User: The target is adenosylcobinamide kinase from Roseburia.

Target sequence: MEGRLELVIGGRAQGKSAYVKKKYPNAVCLDEKDLTEDGRLPVGDQTQDIILWDHFHLCVRNWQQAGMTMDEMQDRIEAICRACRHLVIISDEVGNGIVPLQKGDRVYRDLVGNLLIGIASKAERVDRIICQIPQQIK

Starting minibinder: MSSEELKQYFFEVYAEWQEYMERMEELQEEALDNGDEELWQELYGEMEEEEAERDAELEQIYMMIMAAEEAEAAQ

Predicted structure:
């Protein structure tokens, strides 16, 4: 697989989506609201050069609530990466700053973190956005 | 200070705040592991106050960066 993969992370409301949309103004943006009933992101036939996968952390929440295992989530992510010539994944860093009181929320936080680590290892570029200012970390 | 120097300063300040936040996360984890919800709430309140202070400081630096970039573009 030789597609390009970028990862953009940061806290809630730090301007991640705006930054990426400014960088790739003609890209197709998909998010958790676009997930099919069986939890697939509809990337379909690649008629676009660049796909923005926004709200990755909310897709993970939906997958978890649907009972998907981490292995199934990883397989789903890998399939989407293979289907895209250029994929930009955009996600909150869940739990940055606050440890949730409920154990289930801590499990969700850790799940998103582990998946983002896997994505970051494969991405050719990783940026963190802080107050709309990008910091390249890979 | 140039806009590039201000951006470097911004990330240095952010890193110091993140070091503090990571330490506070560890304390909150420990409090919950010990069943000490009262300590967790106390730490949560402290973090909210510190987050507001962090946000204010970072916003000030961000405005300085914007001003420096405008001045540089006018040259």
């Amino acid at each position: 697989m030789e597609g390009r993969l970028e990862l953009v992370i940061g806290g809630r409301a730090q301007g991640k989506s705006a930054y990426v949309k400014k960088k790739y103004p003609n890209a197709v943006c998909l998010d958790e609201k676009d997930l099919t009933e069986d939890g697939r992101l509809p990337v379909g036939d690649q008629t676009q050069d660049i796909i923005l996968w926004d709200h990755f952390h909310l897709c993970v929440r939906n997958w978890q609530q649907a009972g998907m295992t981490m292995d199934e989530m990883q397989d789903r992510i890998e399939a989407i990466c293979r289907a895209c010539r250029h994929l930009v994944i955009i996600s909150d860093e869940v739990g940055n700053g606050i440890v949730p009181l409920q154990k289930g929320d801590r499990v969700y936080r850790d799940l998103v973190g582990n998946l983002l680590i896997g994505i970051a290892s494969k991405a050719e570029r990783v940026d963190r956005i802080i107050c709309q200012i990008p910091q390249q970390i890979k | 200070m140039s806009s590039e120097e201000l951006k470097q300063y911004f990330f240095e300040v952010y890193a110091e705040w993140q070091e503090y936040m990571e330490r506070m996360e560890e304390l909150q984890e420990e409090a919950l592991d010990n069943g000490d919800e009262e300590l967790w709430q106390e730490l949560y309140g402290e973090m909210e106050e510190e987050e507001a202070e962090r946000d204010a400081e970072l916003e000030q630096i961000y405005m300085m960066i914007m001003a420096a970039e405008e001045a540089e573009a006018a040259q």

Advisor: All structures and binding outcomes here are computed predictions, not laboratory measurements.

User: Which binds more tightly, the starting design or a candidate with leucine in place of Ile65?

Advisor: Neither; they are predicted to be about equivalent, so Ile65 stays. On the binder's second helix, isoleucine only grazes the target's Ile133. Leucine rests against it more fully, with no evident benefit.

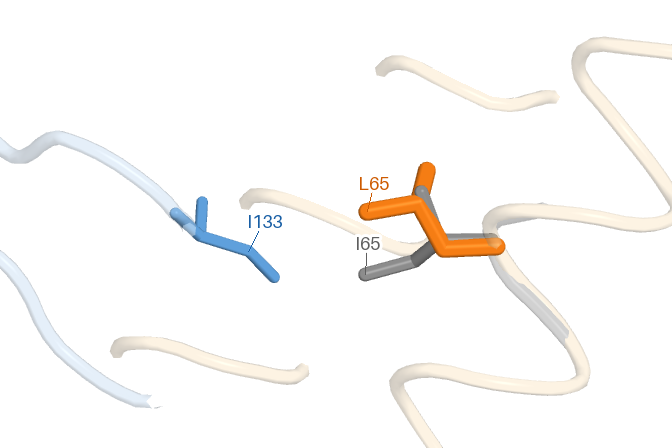
Leucine in place of Ile65 near the target's Ile133, with the old side chain gray, the new one orange and target residues blue. The close-ups each come from a single predicted structure, whose polar contacts are dashed; the text goes by what most predictions agree on, which may be fewer bonds.

User: Would phenylalanine in place of Leu32 be preferred for engaging the target?

Advisor: No, the starting design is predicted to bind better. Leu32, on the first helix, lies against the target's Leu101 and Arg106. The candidate cannot be placed reliably, and the ring may be too bulky for that spot.

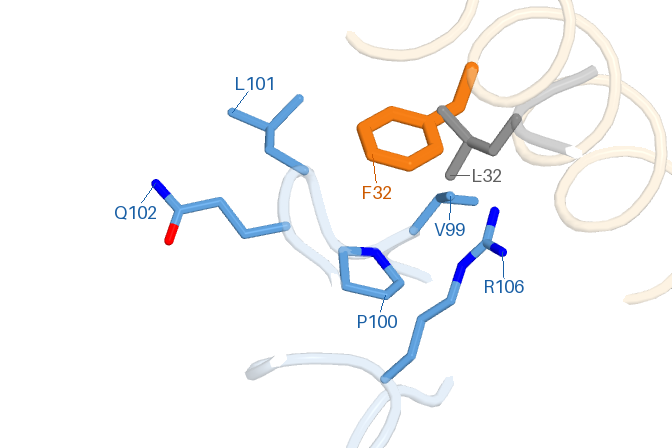
Phenylalanine in place of Leu32, with target residues Val99, Leu101 and Arg106.

User: Does aspartate in place of Tyr14 disrupt association?

Advisor: No, predicted association improves, making this the best design so far. The first-helix tyrosine lies against the target's Arg128 and Ile130. Aspartate keeps the Ile130 contact and forms a salt bridge with Arg128, a charge pairing that probably explains the gain. Elsewhere, the binder's Tyr62 reaches the target's Cys131, while its Gln18 loses a hydrogen bond to the target's Asn96.

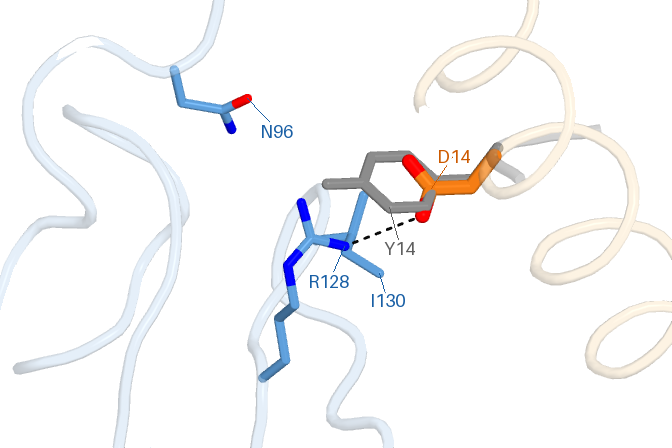
Aspartate in place of Tyr14, with target residues Asn96, Arg128 and Ile130.

User: Do methionine in place of Gln28 and tryptophan in place of Tyr44 improve binding?

Advisor: No, predicted binding is worse, and both are dropped. Gln28, on the first helix, touches the target's Val99 and hydrogen-bonds to its backbone; Tyr44, on the second, meets the target's Ile98. The candidate's position is uncertain. Methionine cannot make that hydrogen bond and tryptophan needs more room, but either could be responsible.

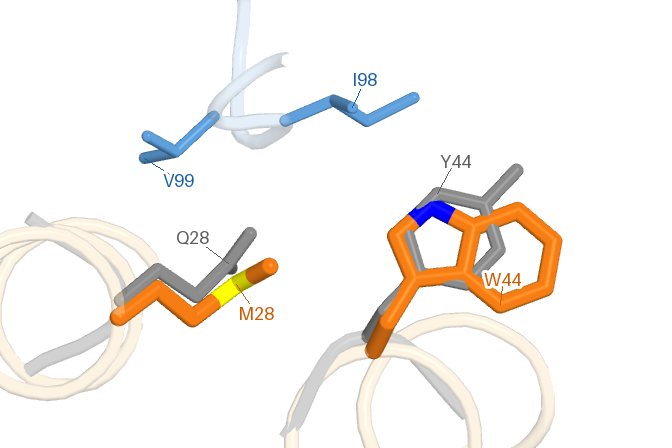
Methionine in place of Gln28 and tryptophan in place of Tyr44, with target residues Ile98 and Val99.

User: How does methionine in place of Gln18, with phenylalanine in place of Leu32, compare with the best design so far?

Advisor: It is predicted to bind far less tightly, so neither is kept. In the best design so far, first-helix Gln18 hydrogen-bonds to the target's Arg128, and Leu32 touches the target's Arg106. No dependable arrangement emerges for the candidate. Phenylalanine hurts on its own in the starting design, but methionine's share here is unknown.

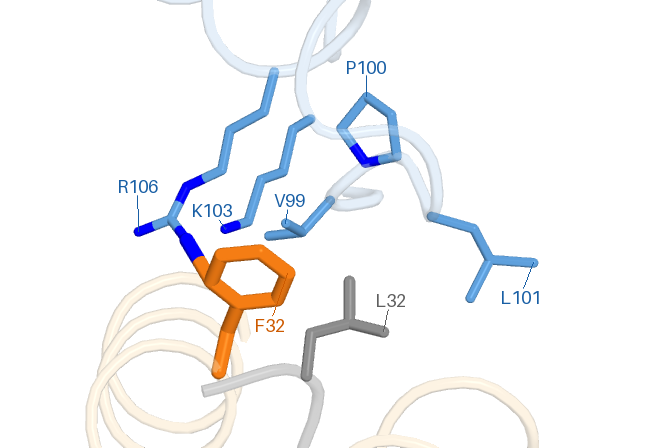
Phenylalanine in place of Leu32, with target residues Val99, Leu101 and Arg106.

User: Would asparagine in place of Asp14 be preferred?

Advisor: No, predicted binding is weaker, so Asp14 stays. The candidate has no trustworthy placement. Asparagine is about the same size but neutral, unable to form the salt bridge with the target's Arg128, which suggests that the charge matters.

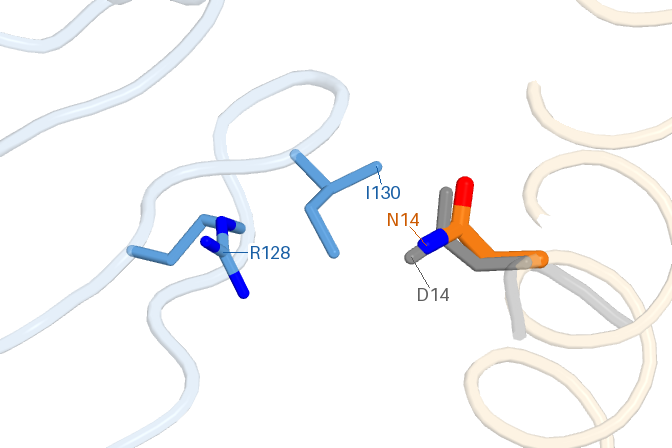
Asparagine in place of Asp14, with target residues Arg128 and Ile130.

User: Does aspartate in place of Phe10 disrupt association?

Advisor: Yes, severely in the prediction, and it is discarded. Phe10, on the first helix, covers the target's Ile130, Cys131 and Ile133. With aspartate, the binder finds no clear resting place. Burying a charge against this nonpolar patch is probably costly.

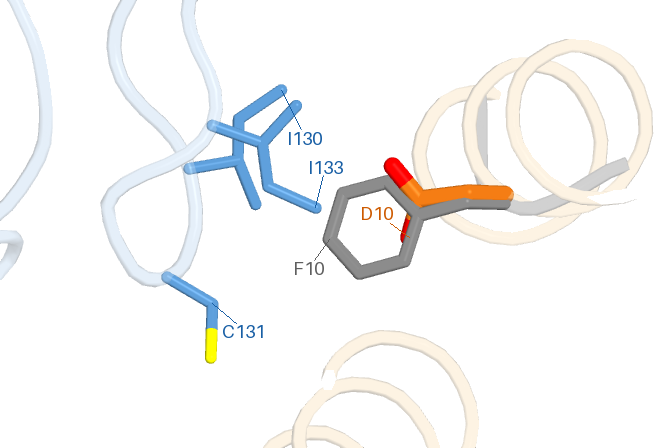
Aspartate in place of Phe10, overlaid on the earlier design's pose, with target residues Ile130, Cys131 and Ile133.

User: Does arginine in place of Glu29 make binding better?

Advisor: No, predicted binding falls sharply, so Glu29 stays. This first-helix glutamate touches the target's Val99 and forms a salt bridge with its Arg109. The new contacts cannot be read reliably, but reversing the charge likely turns attraction into repulsion.

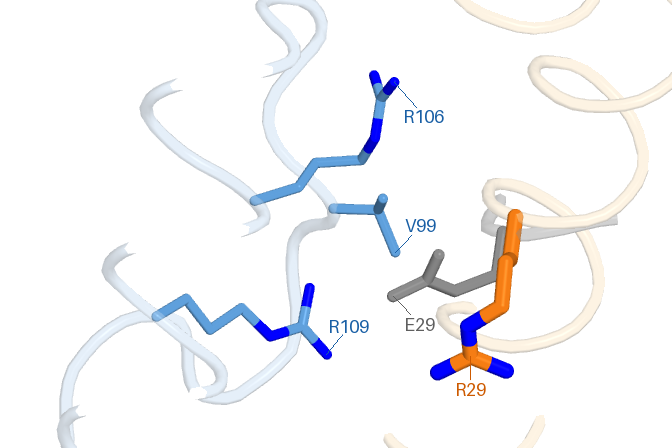
Arginine in place of Glu29, with target residues Val99, Arg106 and Arg109.

User: Which binds more tightly, the best design so far or one with methionine in place of Leu32?

Advisor: The best design so far, by a wide predicted margin, so leucine stays. It sits against the target's Arg106, whereas the candidate's position is unresolved. A compact, branched side chain may fit better than a long, flexible one, though the contacts do not explain so large a loss.

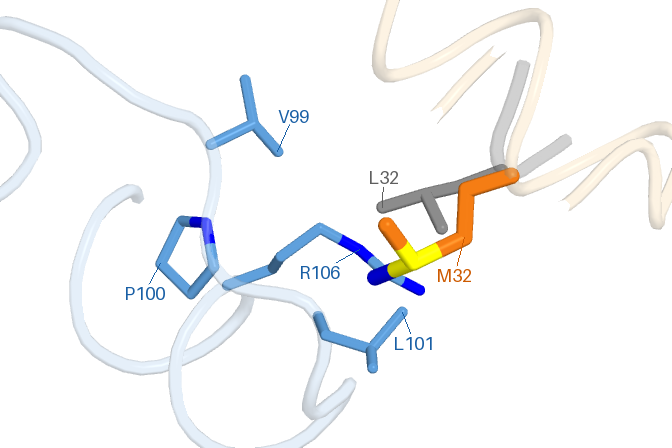
Methionine in place of Leu32, with target residues Val99, Leu101 and Arg106.

User: Would lysine in place of Tyr62 be preferred?

Advisor: Yes, it is predicted to bind far better and becomes the best design so far. On the second helix, tyrosine lies against the target's Cys131, Gln132 and Ile133. Lysine still touches Ile133 and adds a hydrogen bond to Gln132. Its hydrocarbon stem and polar tip seem well matched to these nonpolar and polar neighbours.

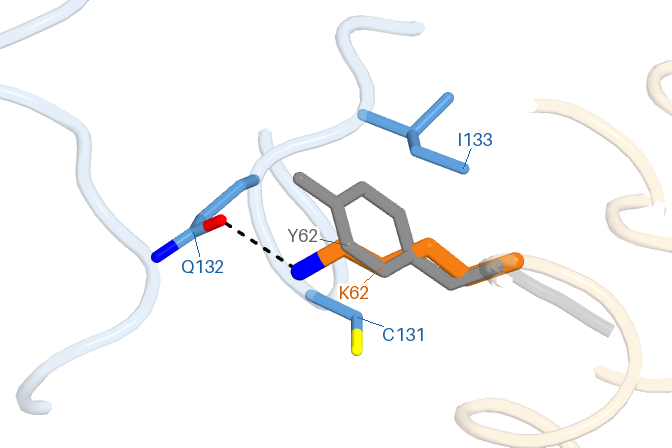
Lysine in place of Tyr62, with target residues Cys131, Gln132 and Ile133.

User: Does isoleucine in place of Glu25 disrupt association?

Advisor: No, predicted association strengthens, and isoleucine is carried forward. The first-helix glutamate touches the target's Gly97 and Val99 and hydrogen-bonds to the Gly97 backbone. Isoleucine gives up the bond but touches both residues, so nonpolar cover may be worth more on this loop. Meanwhile, the binder's Phe11 gains contact with the target's Pro134, and its Phe10 loses the target's Cys131.

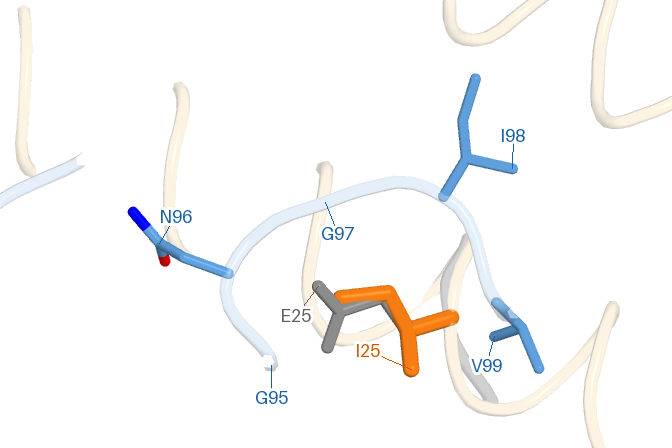
Isoleucine in place of Glu25, with target residues Gly95 through Val99.

User: Do lysine in place of Glu29 and tyrosine in place of Lys62 help binding?

Advisor: No, predicted binding is far worse, and neither is kept. The candidate has no convincing placement. It removes the acid that pairs with the target's Arg109 and the lysine that hydrogen-bonds to its Gln132. Both probably matter, given the earlier single substitutions, but their shares cannot be separated.

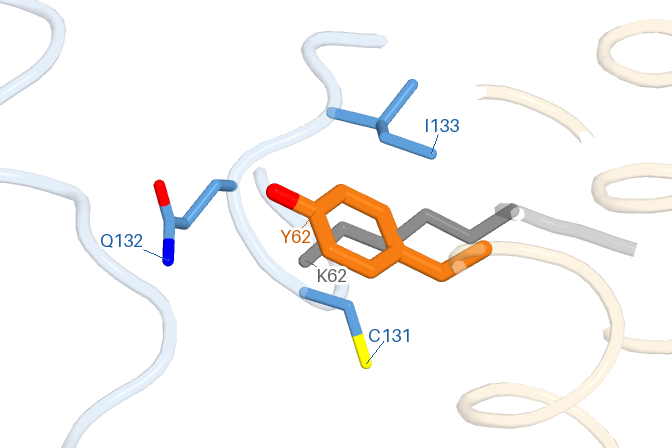
Tyrosine in place of Lys62, with target residues Cys131, Gln132 and Ile133.

User: How does leucine in place of Phe10, with glycine in place of Glu12, compare?

Advisor: This candidate is predicted to bind more tightly and becomes the best design so far. Leucine keeps phenylalanine's contacts with the target's Ile130 and Ile133. Position 12, also on the first helix, makes no lasting target contact either way. The binder's Lys7, Leu58 and Lys62 gain contacts with the target's Ile133, Cys131 and Gln132, respectively. A smaller side chain may let these neighbours settle closer, but neither substitution can be credited alone.

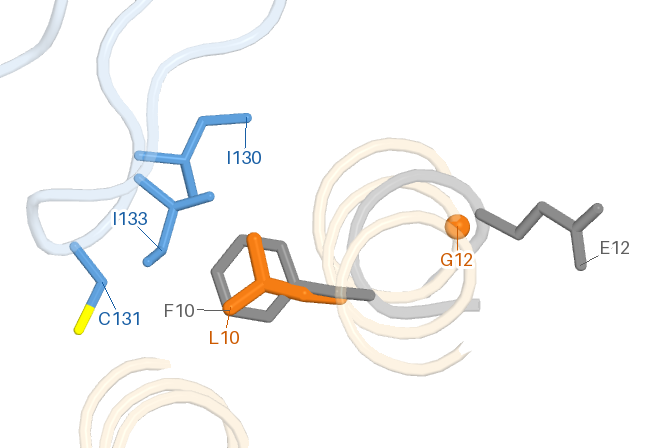
Leucine in place of Phe10 and glycine in place of Glu12, with target residues Ile130, Cys131 and Ile133.

User: Would methionine in place of Gln18, with isoleucine in place of Leu32, be preferred?

Advisor: No, predicted binding is about the same, so neither is adopted. Gln18 by now has no consistent target contact, and methionine merely brushes the target's Arg128. Isoleucine keeps the contact with the target's Arg106 and adds its Val99, while the binder's Trp40 reaches the target's Ile98. This fits the idea that position 32 accepts compact, branched side chains.

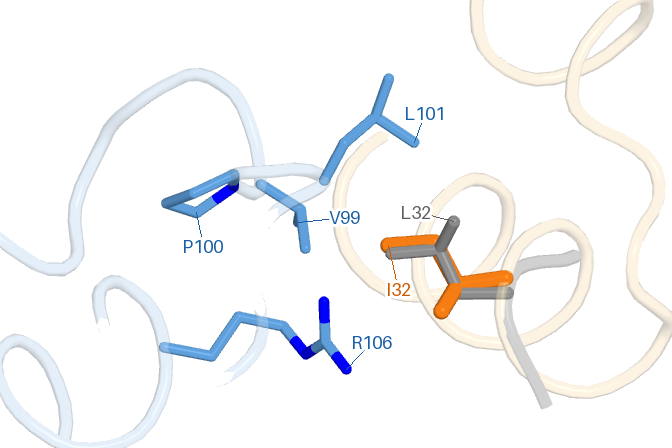
Isoleucine in place of Leu32, with target residues Val99, Leu101 and Arg106.

User: Does tyrosine in place of Phe11 disrupt association?

Advisor: No, predicted association is essentially unaffected, and Phe11 stays. This first-helix ring spans the target's Ile130, Ile133, Pro134 and Gln135. Tyrosine keeps the last two and hydrogen-bonds to the Pro134 backbone, but loses the isoleucines. The binder's Gln18 also bonds to the target's Asn96, and its Leu58 meets the target's Ile130. Gains and losses appear to cancel.

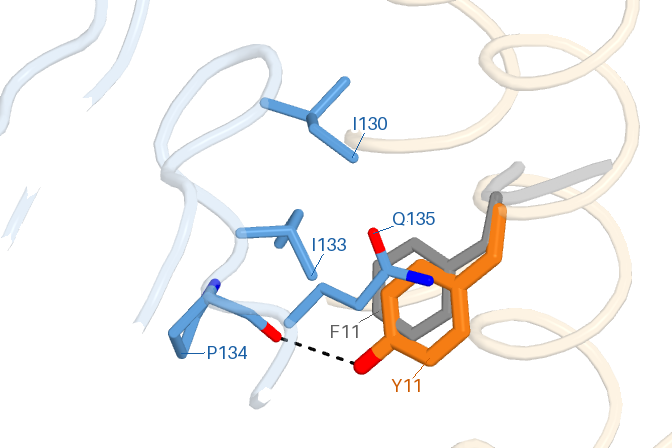
Tyrosine in place of Phe11, with target residues Ile130, Ile133, Pro134 and Gln135.

User: Do glutamate in place of Leu10 and alanine in place of Phe11 make binding better?

Advisor: No, predicted binding drops steeply, and both are rejected. Both original residues cover the target's Ile130 and Ile133, and without them the binder cannot be positioned with confidence. Glutamate brings charge to a nonpolar surface and alanine removes the ring; either or both could be to blame.

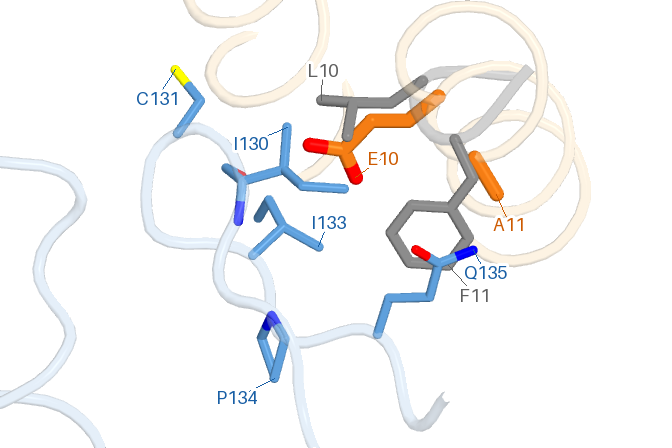
Glutamate in place of Leu10 and alanine in place of Phe11, overlaid on the earlier design's pose, with target residues Ile130, Ile133 and Pro134.

User: Which binds more tightly, the best design so far or one with leucine in place of Phe11?

Advisor: The best design so far is predicted to bind much more tightly, so Phe11 remains. Leucine only skims the target's Ile130 and Gln135, and loses its Ile133 and Pro134. Since tyrosine is tolerated, this position seems to need an aromatic ring's breadth.

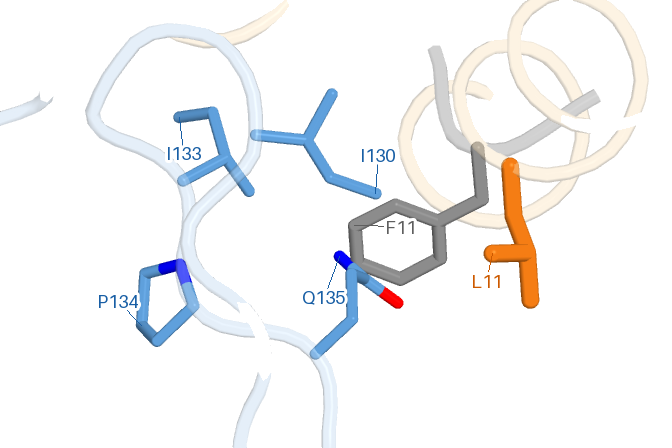
Leucine in place of Phe11, with target residues Ile130, Ile133, Pro134 and Gln135.

User: Which design is best overall, and what does this target want?

Advisor: The best carries Leu10, Gly12, Asp14, Ile25 and Lys62. It is predicted to bind far better than the start, with a confidently modelled interface.

Final sequence: MSSEELKQYLFGVDAEWQEYMERMIELQEEALDNGDEELWQELYGEMEEEEAERDAELEQIKMMIMAAEEAEAAQ

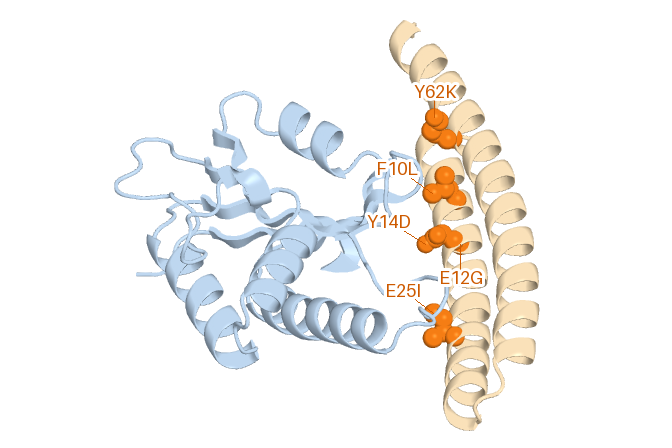
The final complex, with the target pale blue, the binder pale orange and side chains that differ from the start as orange spheres.

Along the target's stretch from Arg128 to Gln135, the predictions favor a nonpolar residue at binder position 10, an aromatic ring at 11 and lysine at 62. They also favor aspartate at 14, although its salt bridge to the target's Arg128 is not evident in the final model, where it touches Ile130.

Around the target's loop from Gly97 to Leu101 and its neighbouring arginines, they favor isoleucine at binder position 25, glutamate at 29 facing the target's Arg109, and leucine or perhaps isoleucine at 32. The binder's Gln28 and Trp40 hydrogen-bond to the target's Val99 backbone and its Tyr44 rests on the target's Ile98, though none is tested alone.

In the binder, the predictions argue against an acid at 10, a smaller nonaromatic residue at 11, asparagine at 14, a positive charge at 29, and phenylalanine or methionine at 32.